This site asks a binder to do two kinds of chemistry at once: cover leucine, tryptophan and methionine side chains displayed on helices, and accommodate the glutamines and charged residues around them. The target is a cyanobacterial ribbon-helix-helix (RHH) domain-containing protein, and the binder is an antibody Fv.

Target sequence: MRKDNEQIVIVKGAIPKTLKLQFKVICVKQELNMSEVLEQLIRQWIQLNAPIHKLPVDLANEEYEDVKGYIPKALKIQFKYTCTQKCVMIRSILYLLVKQWVEMQTSSANEAR

Starting design: VH: QVQLVQSGAEVKKPGSSVKVSCKASGYTFTNYLIHWVRQAPGQGLEWIGVIDPKDGETAYNQKFKGRATITADKSTSTAYMELSSLRSEDTAVYYCARTYYSGGRYSLLMDVWGQGTLVTVSS VL: QIQLTQSPSSLSASVGDRVTITCSASSSIFNVYWYQQKPGKAPKAWIYKTSNLASGVPSRFSGSGSGTDYTLTISSLQPEDFATYYCQQEFLWIPTFGGGTKVEIK

Co-folded model of the target and the binder:
Amino acid sequence: MRKDNEQIVIVKGAIPKTLKLQFKVICVKQELNMSEVLEQLIRQWIQLNAPIHKLPVDLANEEYEDVKGYIPKALKIQFKYTCTQKCVMIRSILYLLVKQWVEMQTSSANEAR
Amino acid sequence: QVQLVQSGAEVKKPGSSVKVSCKASGYTFTNYLIHWVRQAPGQGLEWIGVIDPKDGETAYNQKFKGRATITADKSTSTAYMELSSLRSEDTAVYYCARTYYSGGRYSLLMDVWGQGTLVTVSS
Amino acid sequence: QIQLTQSPSSLSASVGDRVTITCSASSSIFNVYWYQQKPGKAPKAWIYKTSNLASGVPSRFSGSGSGTDYTLTISSLQPEDFATYYCQQEFLWIPTFGGGTKVEIK
Repeated sequence: MRKDNEQIVIVKGAIPKTLKLQFKVICVKQELNMSEVLEQLIRQWIQLNAPIHKLPVDLANEEYEDVKGYIPKALKIQFKYTCTQKCVMIRSILYLLVKQWVEMQTSSANEAR
Repeated sequence: QVQLVQSGAEVKKPGSSVKVSCKASGYTFTNYLIHWVRQAPGQGLEWIGVIDPKDGETAYNQKFKGRATITADKSTSTAYMELSSLRSEDTAVYYCARTYYSGGRYSLLMDVWGQGTLVTVSS
Repeated sequence: QIQLTQSPSSLSASVGDRVTITCSASSSIFNVYWYQQKPGKAPKAWIYKTSNLASGVPSRFSGSGSGTDYTLTISSLQPEDFATYYCQQEFLWIPTFGGGTKVEIK
């Protein structure tokens, strides 16, 4: 959990509306806080040296909406810096992270075979 | 039957290169990522890298970046891992393993492994 | 990067014993995967998504955990269970393996 006295700021980026809905539904089903999941995903991404393979391609004719998270200011600064160093947009990484997480949550039946 | 069959054991001199093959059968090759993992004698598993055969995209363990090259040939359903500038500490059994990735669905489980290829690096 | 520490590194046990193996992550992760490896053989998929048994795995095996701490338990050890067990996590198709736990005959 967050430490006391940490300044909390918004991180956001546009992802497909259908993906955002899937993310919300899974978080509700699992009793997870969306901001806490986003925070953990961002921390893991940085810890793995910010991999940028398989960045999602924007879908034609798909509606996009911001996914938002409330995260520590220090983490957002680090996230923005890392994205700049890797020449990628914050929204592209948020899209990647949410997409991969949603796929992880929904891919239970195939992996044993 | 789903299987990954690897090329045979190799003995190499320091400074040379090795290329190990991994031929897939019994499934749609382009629906799965191919990982390469090695195991030094008496040691644990060490990930080298991964390829998506559909588009050739790769990711590597930073330890091996610059020395390892992973490729795939869709027409023969075969993945390859080449390791250059070999040293004695590269002596290991090299495995290929698959994970599902197609149509936005992703599995984290390495469900099928090749039989392993022993690479021995000695003077 | 994320480190997985398995404990113990080896153990000796008798047929019928209850065996518990731990996998601790250096930071919180969502799930672990377990592999069984016998000498001279490739690893086999054993447990996926922390607690789900792979096809053909006997029900005496179970997995549990969350956050940084995960376990594999064998309720009554059988002769065919003597092997090395590896935990694994994966993020954005980049796996990290634990160091392994060797289960030996006492």

Binder residues carry H: for the heavy chain or L: for the light chain, and target residues have no prefix. Numbering runs sequentially along each chain and follows no antibody scheme. All structures here are computed, and each outcome comes from comparing predicted interfaces, with nothing measured.

At the start, CDR-L1 and CDR-L3 lie against the helices bearing Q40 to L48 and L96 to M104. CDR-H2 and part of CDR-L3 meet the loop holding P51, H53 and K54, while CDR-H3 reaches the stretch from E103 to E111. Each round modifies the working design, meaning the best one so far.

Round 1 swaps F to G at position L:91 and is predicted to weaken binding greatly. The phenylalanine, in CDR-L3, rests against L41, Q44, W45, L48 and L97, spanning both helices. With glycine, the complex can no longer be modelled reliably. Removing the ring probably leaves a hydrophobic patch uncovered and may also loosen the loop, so L:F91 stays.

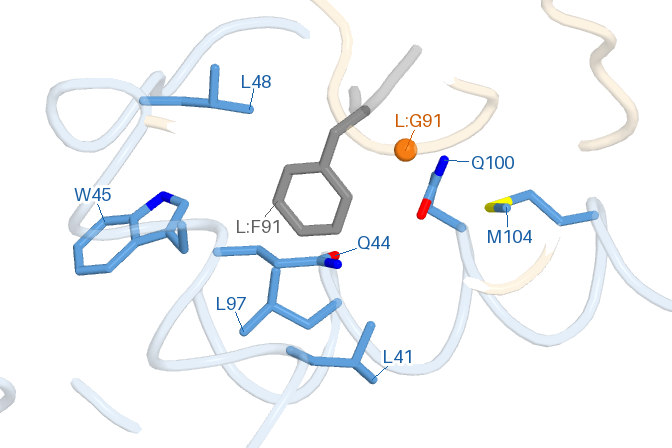
F to G at position L:91, overlaid on the earlier pose near L41, Q44, W45, L48 and L97, with the old side chain gray, the new one orange and target residues blue. The close-ups each come from a single predicted structure, whose polar contacts are dashed; the text goes by what most predictions agree on, which may be fewer bonds.

In round 2, D to F at position H:55 is expected to reduce affinity sharply. This CDR-H2 aspartate forms a salt bridge with K54, which a neutral ring cannot replace. The variant has no dependable placement on the target, so lost charge and added bulk are both only possible causes. The aspartate is retained.

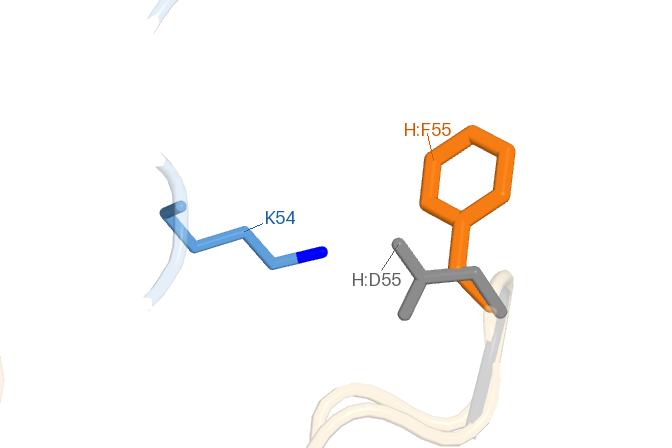
D to F at position H:55 beside K54, with the variant superimposed on the earlier pose.

Round 3 pairs E to Q at position H:57 with W to Y at position L:93, and predicted binding is about the same. The glutamine gives up a salt bridge to K54 and contact with H53, but still lies against K54 and hydrogen-bonds to its backbone. The tyrosine covers H53 and K54 as the tryptophan does. The charge at H:57 thus looks dispensable, although the swaps could offset each other. Neither is adopted.

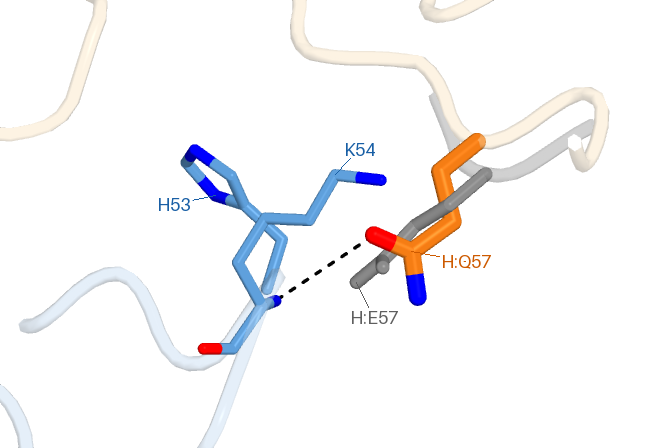
E to Q at position H:57, with H53 and K54.

Round 4 combines W to L at position L:93 with P to S at position L:95, a pair expected to enhance affinity. Leucine keeps the contacts with H53 and K54, so these do not require an aromatic ring. Position L:95 has no lasting contact as either residue. Nearby, L:L92 takes over W45 from L:F91, which now reaches M104, and L:S28 gains a hydrogen bond to Q40. CDR-L3 may be settling into a better fit, though neither swap can be credited alone. Both enter the working design.

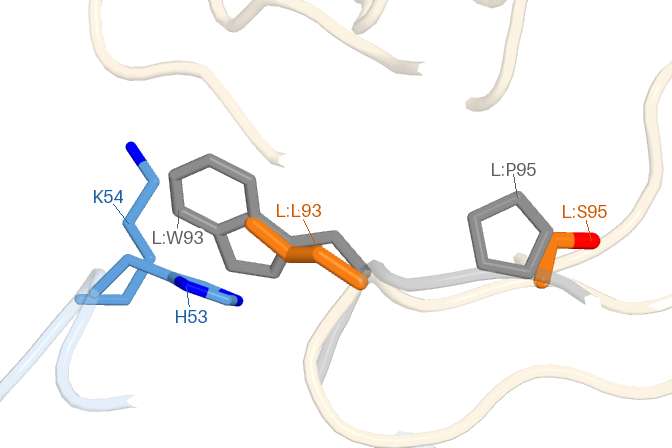
W to L at position L:93 and P to S at position L:95, with H53 and K54.

Round 5 makes two swaps, L to K at position H:109 and N to E at position L:31, which together are predicted to strengthen binding. The CDR-H3 leucine only grazes A109, and the lysine holds no consistent contact. In CDR-L1, the glutamate just reaches M104, whereas the asparagine stays off the target. Elsewhere, hydrogen bonds appear from H:Y101 to Q100 and from H:S107 to E111, and L:K49 meets S108, while L:F30 leaves M104. The benefit seems indirect, since the swapped residues' own contacts do not explain it. Both are carried forward.

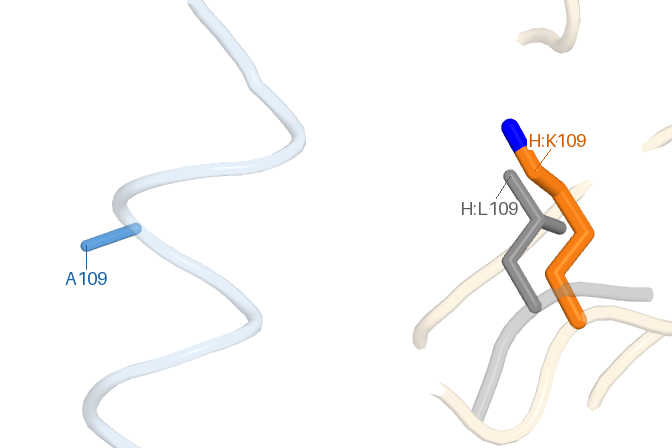
L to K at position H:109, near A109.

For round 6, F to M at position L:30 is expected to cause a large drop in affinity. The CDR-L1 phenylalanine lies against Q40, L41, Q44 and W101. Methionine keeps most of these but misses Q44. In CDR-L3, L:F91 trades M104 for W45 and L:L92 loses L48. A flexible hydrophobic chain is apparently a poor substitute for a broad, rigid ring here, and the swap is dropped.

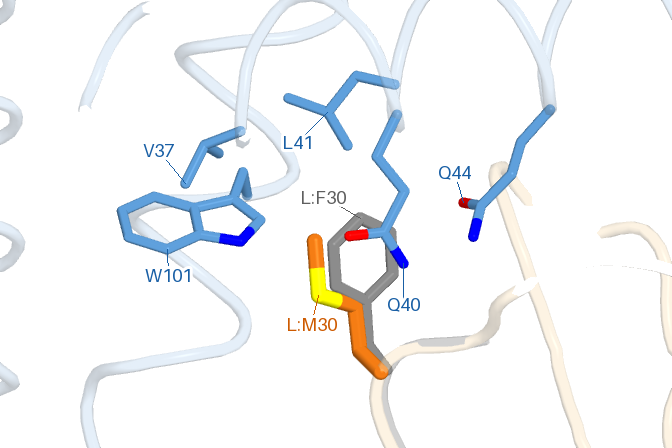
F to M at position L:30, among V37, Q40, L41, Q44 and W101.

Round 7 tries F to I at position L:91, which is predicted to weaken binding. Isoleucine still touches Q44 and L48 but falls short of L41, L97 and M104. Although L:F30 and L:E31 pick up M104, the H:E57 salt bridge and the L:L93 contact with K54 disappear. As with glycine, the likely problem is a side chain too short to span the helices. The working design keeps phenylalanine.

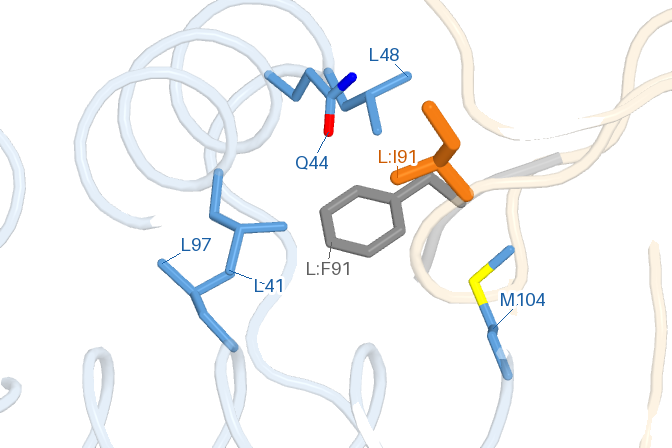
F to I at position L:91, with L41, Q44, L48, L97 and M104.

With D to Y at position H:55, round 8 is predicted to weaken binding severely. The aspartate that pairs with K54 is gone, and no trustworthy bound arrangement emerges. Tyrosine's hydroxyl does not rescue the ring. Both aromatic swaps point toward a small acidic residue here, without separating size from charge, and H:D55 remains.

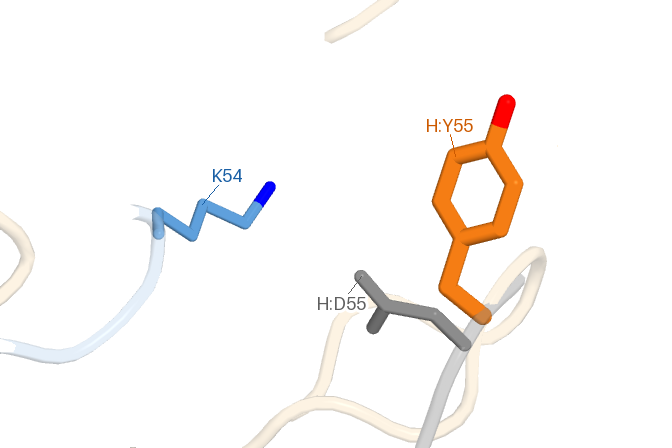
D to Y at position H:55, next to K54.

Round 9 introduces G to Y at position H:104 and S to R at position L:28, and the combination is expected to reduce affinity. The glycine skims E103 and S107, while the much larger tyrosine skims only E103. Arginine preserves the backbone hydrogen bond to Q44 but replaces serine's hydrogen bond to Q40 with simple packing. H:Y101 also loses its bond to Q100, though H:Y106 gains bonds to the backbone of Q100 and M104. Either swap could be responsible, and both are set aside.

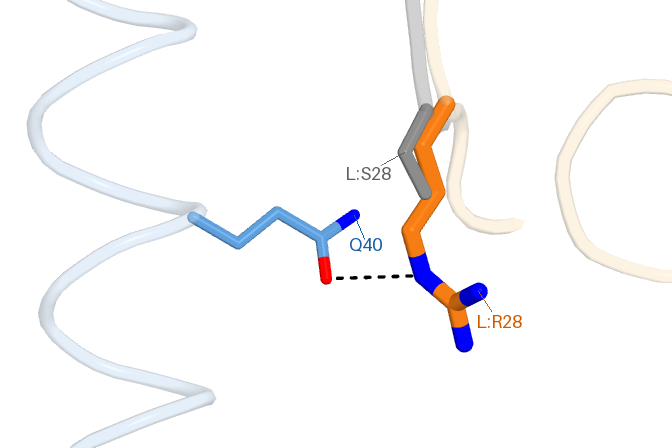
S to R at position L:28, beside Q40.

In round 10, E to L at position L:90 is predicted to strengthen binding. The CDR-L3 glutamate has only a glancing contact with M104, and the leucine has no persistent one at this stage. Around it, L:F30 and L:E31 close onto M104 and L:I94 onto P51, while L:F91 loses L97. Removing a charge beside a hydrophobic surface may make that surface easier to bury. The leucine joins the working design.

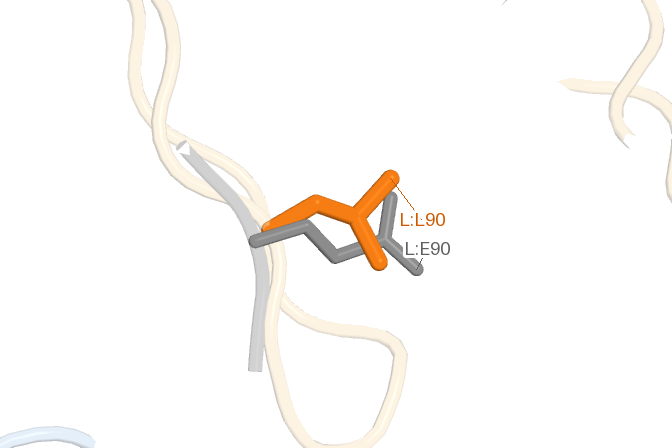
E to L at position L:90, with no target residue near enough to draw.

Round 11 swaps F to S at position L:30, and expected affinity falls steeply. In the working design the ring covers Q40, L41, Q44, W101 and M104, whereas the serine variant cannot be placed with any certainty. Together with the methionine result, this suggests a need for a large, flat side chain. L:F30 is kept.

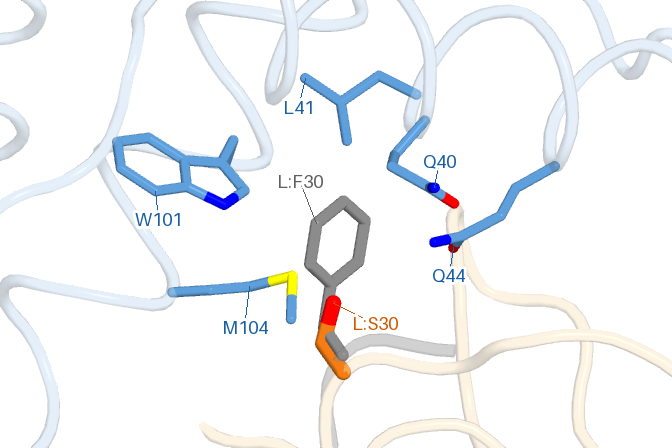
F to S at position L:30, with Q40, L41, Q44, W101 and M104.

Round 12, T to Q at position H:58, leaves predicted affinity essentially unchanged. Both residues hydrogen-bond to H53 through their own backbone, which plausibly explains why the side chain matters little at this CDR-H2 position. Threonine stays.

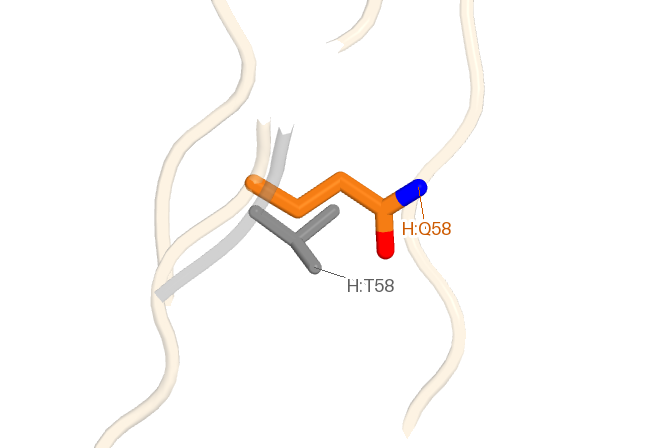
T to Q at position H:58, with no target residue within drawing range.

The swap in round 13, L to V at position L:92, is expected to reduce affinity greatly. Leucine reaches W45, L48, P51, L96, L97 and Q100, linking both helices with the loop. Of these, valine retains only P51. New contacts from L:I2 and L:Q89 to Q44 do not compensate. Valine is also hydrophobic, so its shorter reach and earlier branching are the likely faults. It is not taken forward.

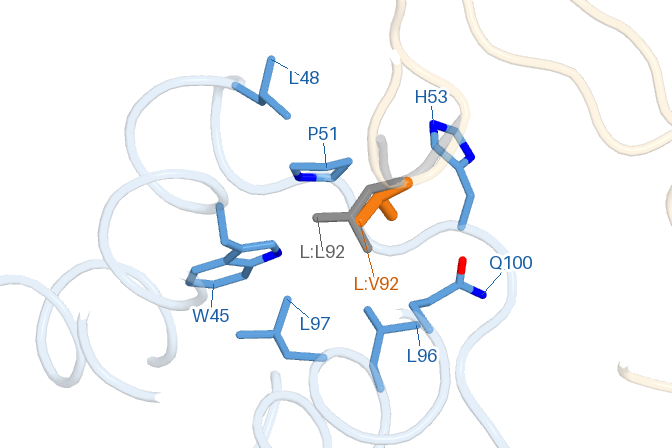
L to V at position L:92, among W45, L48, P51, H53, L96, L97 and Q100.

Round 14 changes Y to H at position L:48, with no appreciable effect on predicted binding. Either ring at this framework position leans on E111, near the target's C terminus. This peripheral contact seems to accept both, and the working design retains tyrosine.

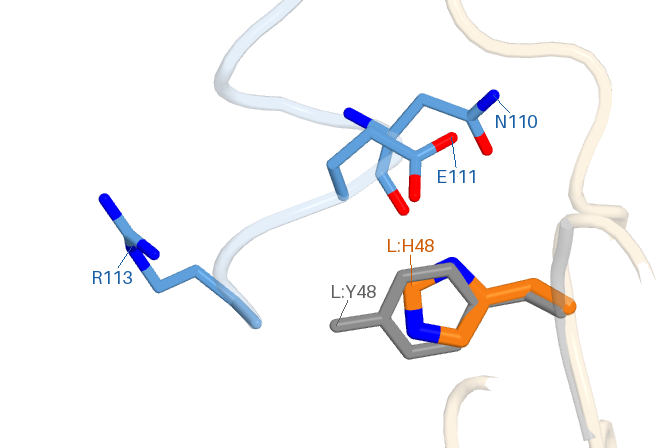
Y to H at position L:48, near N110, E111 and R113.

In round 15, L to G at position H:108 is expected to enhance affinity. The leucine's contact with M104 is lost, and glycine makes no stable contact of its own. However, H:Y101 now lies against E103 and hydrogen-bonds to it, and H:Y106 pairs its backbone with that of E103. Less bulk or more backbone freedom may let CDR-H3 fit the helix better. The predicted gain comes despite losses in CDR-H2, where H:E57 gives up its K54 salt bridge and both H:E57 and H:T58 release H53. The glycine is adopted.

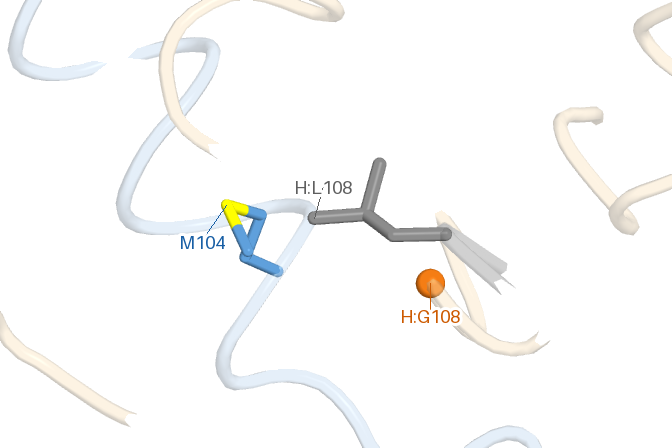
L to G at position H:108, beside M104.

Round 16 swaps I to N at position L:94 and is predicted to weaken binding substantially. Isoleucine sits against L48, P51 and H53, while asparagine merely brushes L48 and P51. The CDR-H2 contacts lost in the previous round return, but H:Y101 lets go of E103. A polar amide probably suits this largely nonpolar patch poorly, and isoleucine remains.

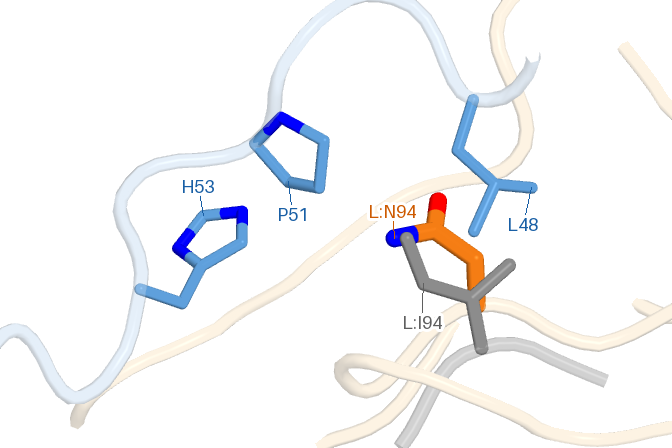
I to N at position L:94, with L48, P51 and H53.

After R to T at position H:105 in round 17, expected affinity is about level. The arginine makes only marginal contact with E103, T106, S107 and S108, and threonine settles against S107. Neither seems to contribute much at this edge of CDR-H3, and the swap is not kept.

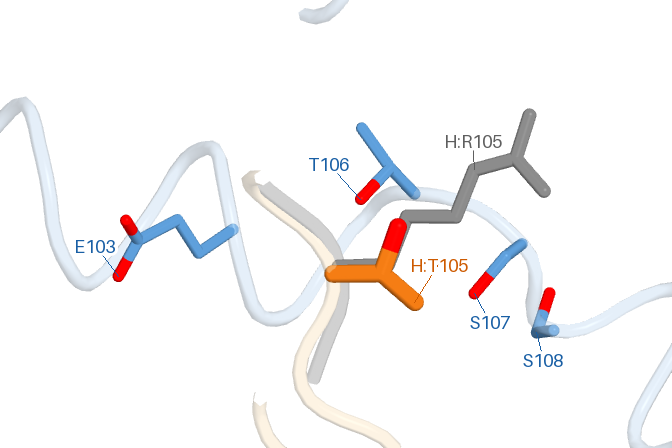
R to T at position H:105, near E103, T106, S107 and S108.

The best design overall is the one from round 15, which has a confidently modelled interface and is predicted to bind far more strongly than the start. It differs from the starting design by H:G108, H:K109, L:E31, L:L90, L:L93 and L:S95.

Final design: VH: QVQLVQSGAEVKKPGSSVKVSCKASGYTFTNYLIHWVRQAPGQGLEWIGVIDPKDGETAYNQKFKGRATITADKSTSTAYMELSSLRSEDTAVYYCARTYYSGGRYSGKMDVWGQGTLVTVSS VL: QIQLTQSPSSLSASVGDRVTITCSASSSIFEVYWYQQKPGKAPKAWIYKTSNLASGVPSRFSGSGSGTDYTLTISSLQPEDFATYYCQQLFLLISTFGGGTKVEIK

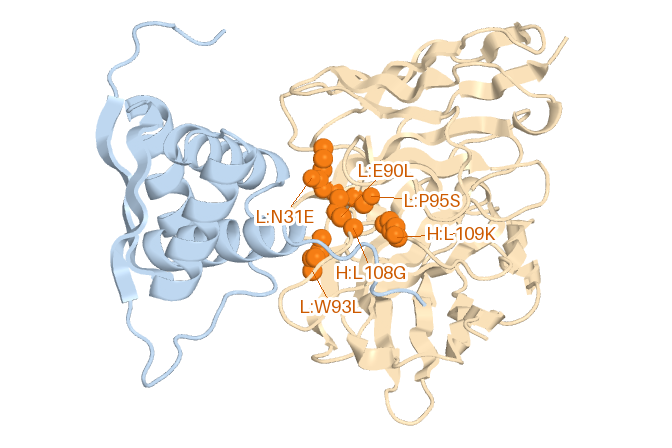
The whole final complex, with the target pale blue, the binder pale orange and the side chains that differ from the start as orange spheres.

The predictions favor a binder whose light chain covers the helices with closely fitted hydrophobic side chains. That means a phenylalanine ring at L:30 against Q40, L41, Q44 and W101, and another at L:91 spanning L41, L48 and L97. It also means the full reach of leucine at L:92 toward W45, L96 and L97, and a nonpolar residue such as isoleucine at L:94 over L48 and P51. On the heavy chain, they favor aspartate at H:55 facing K54. H:D52 shares that lysine but is untested, and the charge at H:57 appears less important.

Around this core, predicted binding benefits from leucine in place of glutamate at L:90, which touches M104 in the final model, and from glycine at H:108, which accompanies closer CDR-H3 contact with E103. L:L93 with L:S95, and H:K109 with L:E31, are supported only as pairs. The swaps tried at H:58, H:105 and L:48 make little difference. The predictions argue against removing the ring at L:30 or L:91, shortening L:92, making L:94 polar or placing an aromatic residue at H:55, and even swaps within the core that preserve hydrophobicity are expected to cost affinity.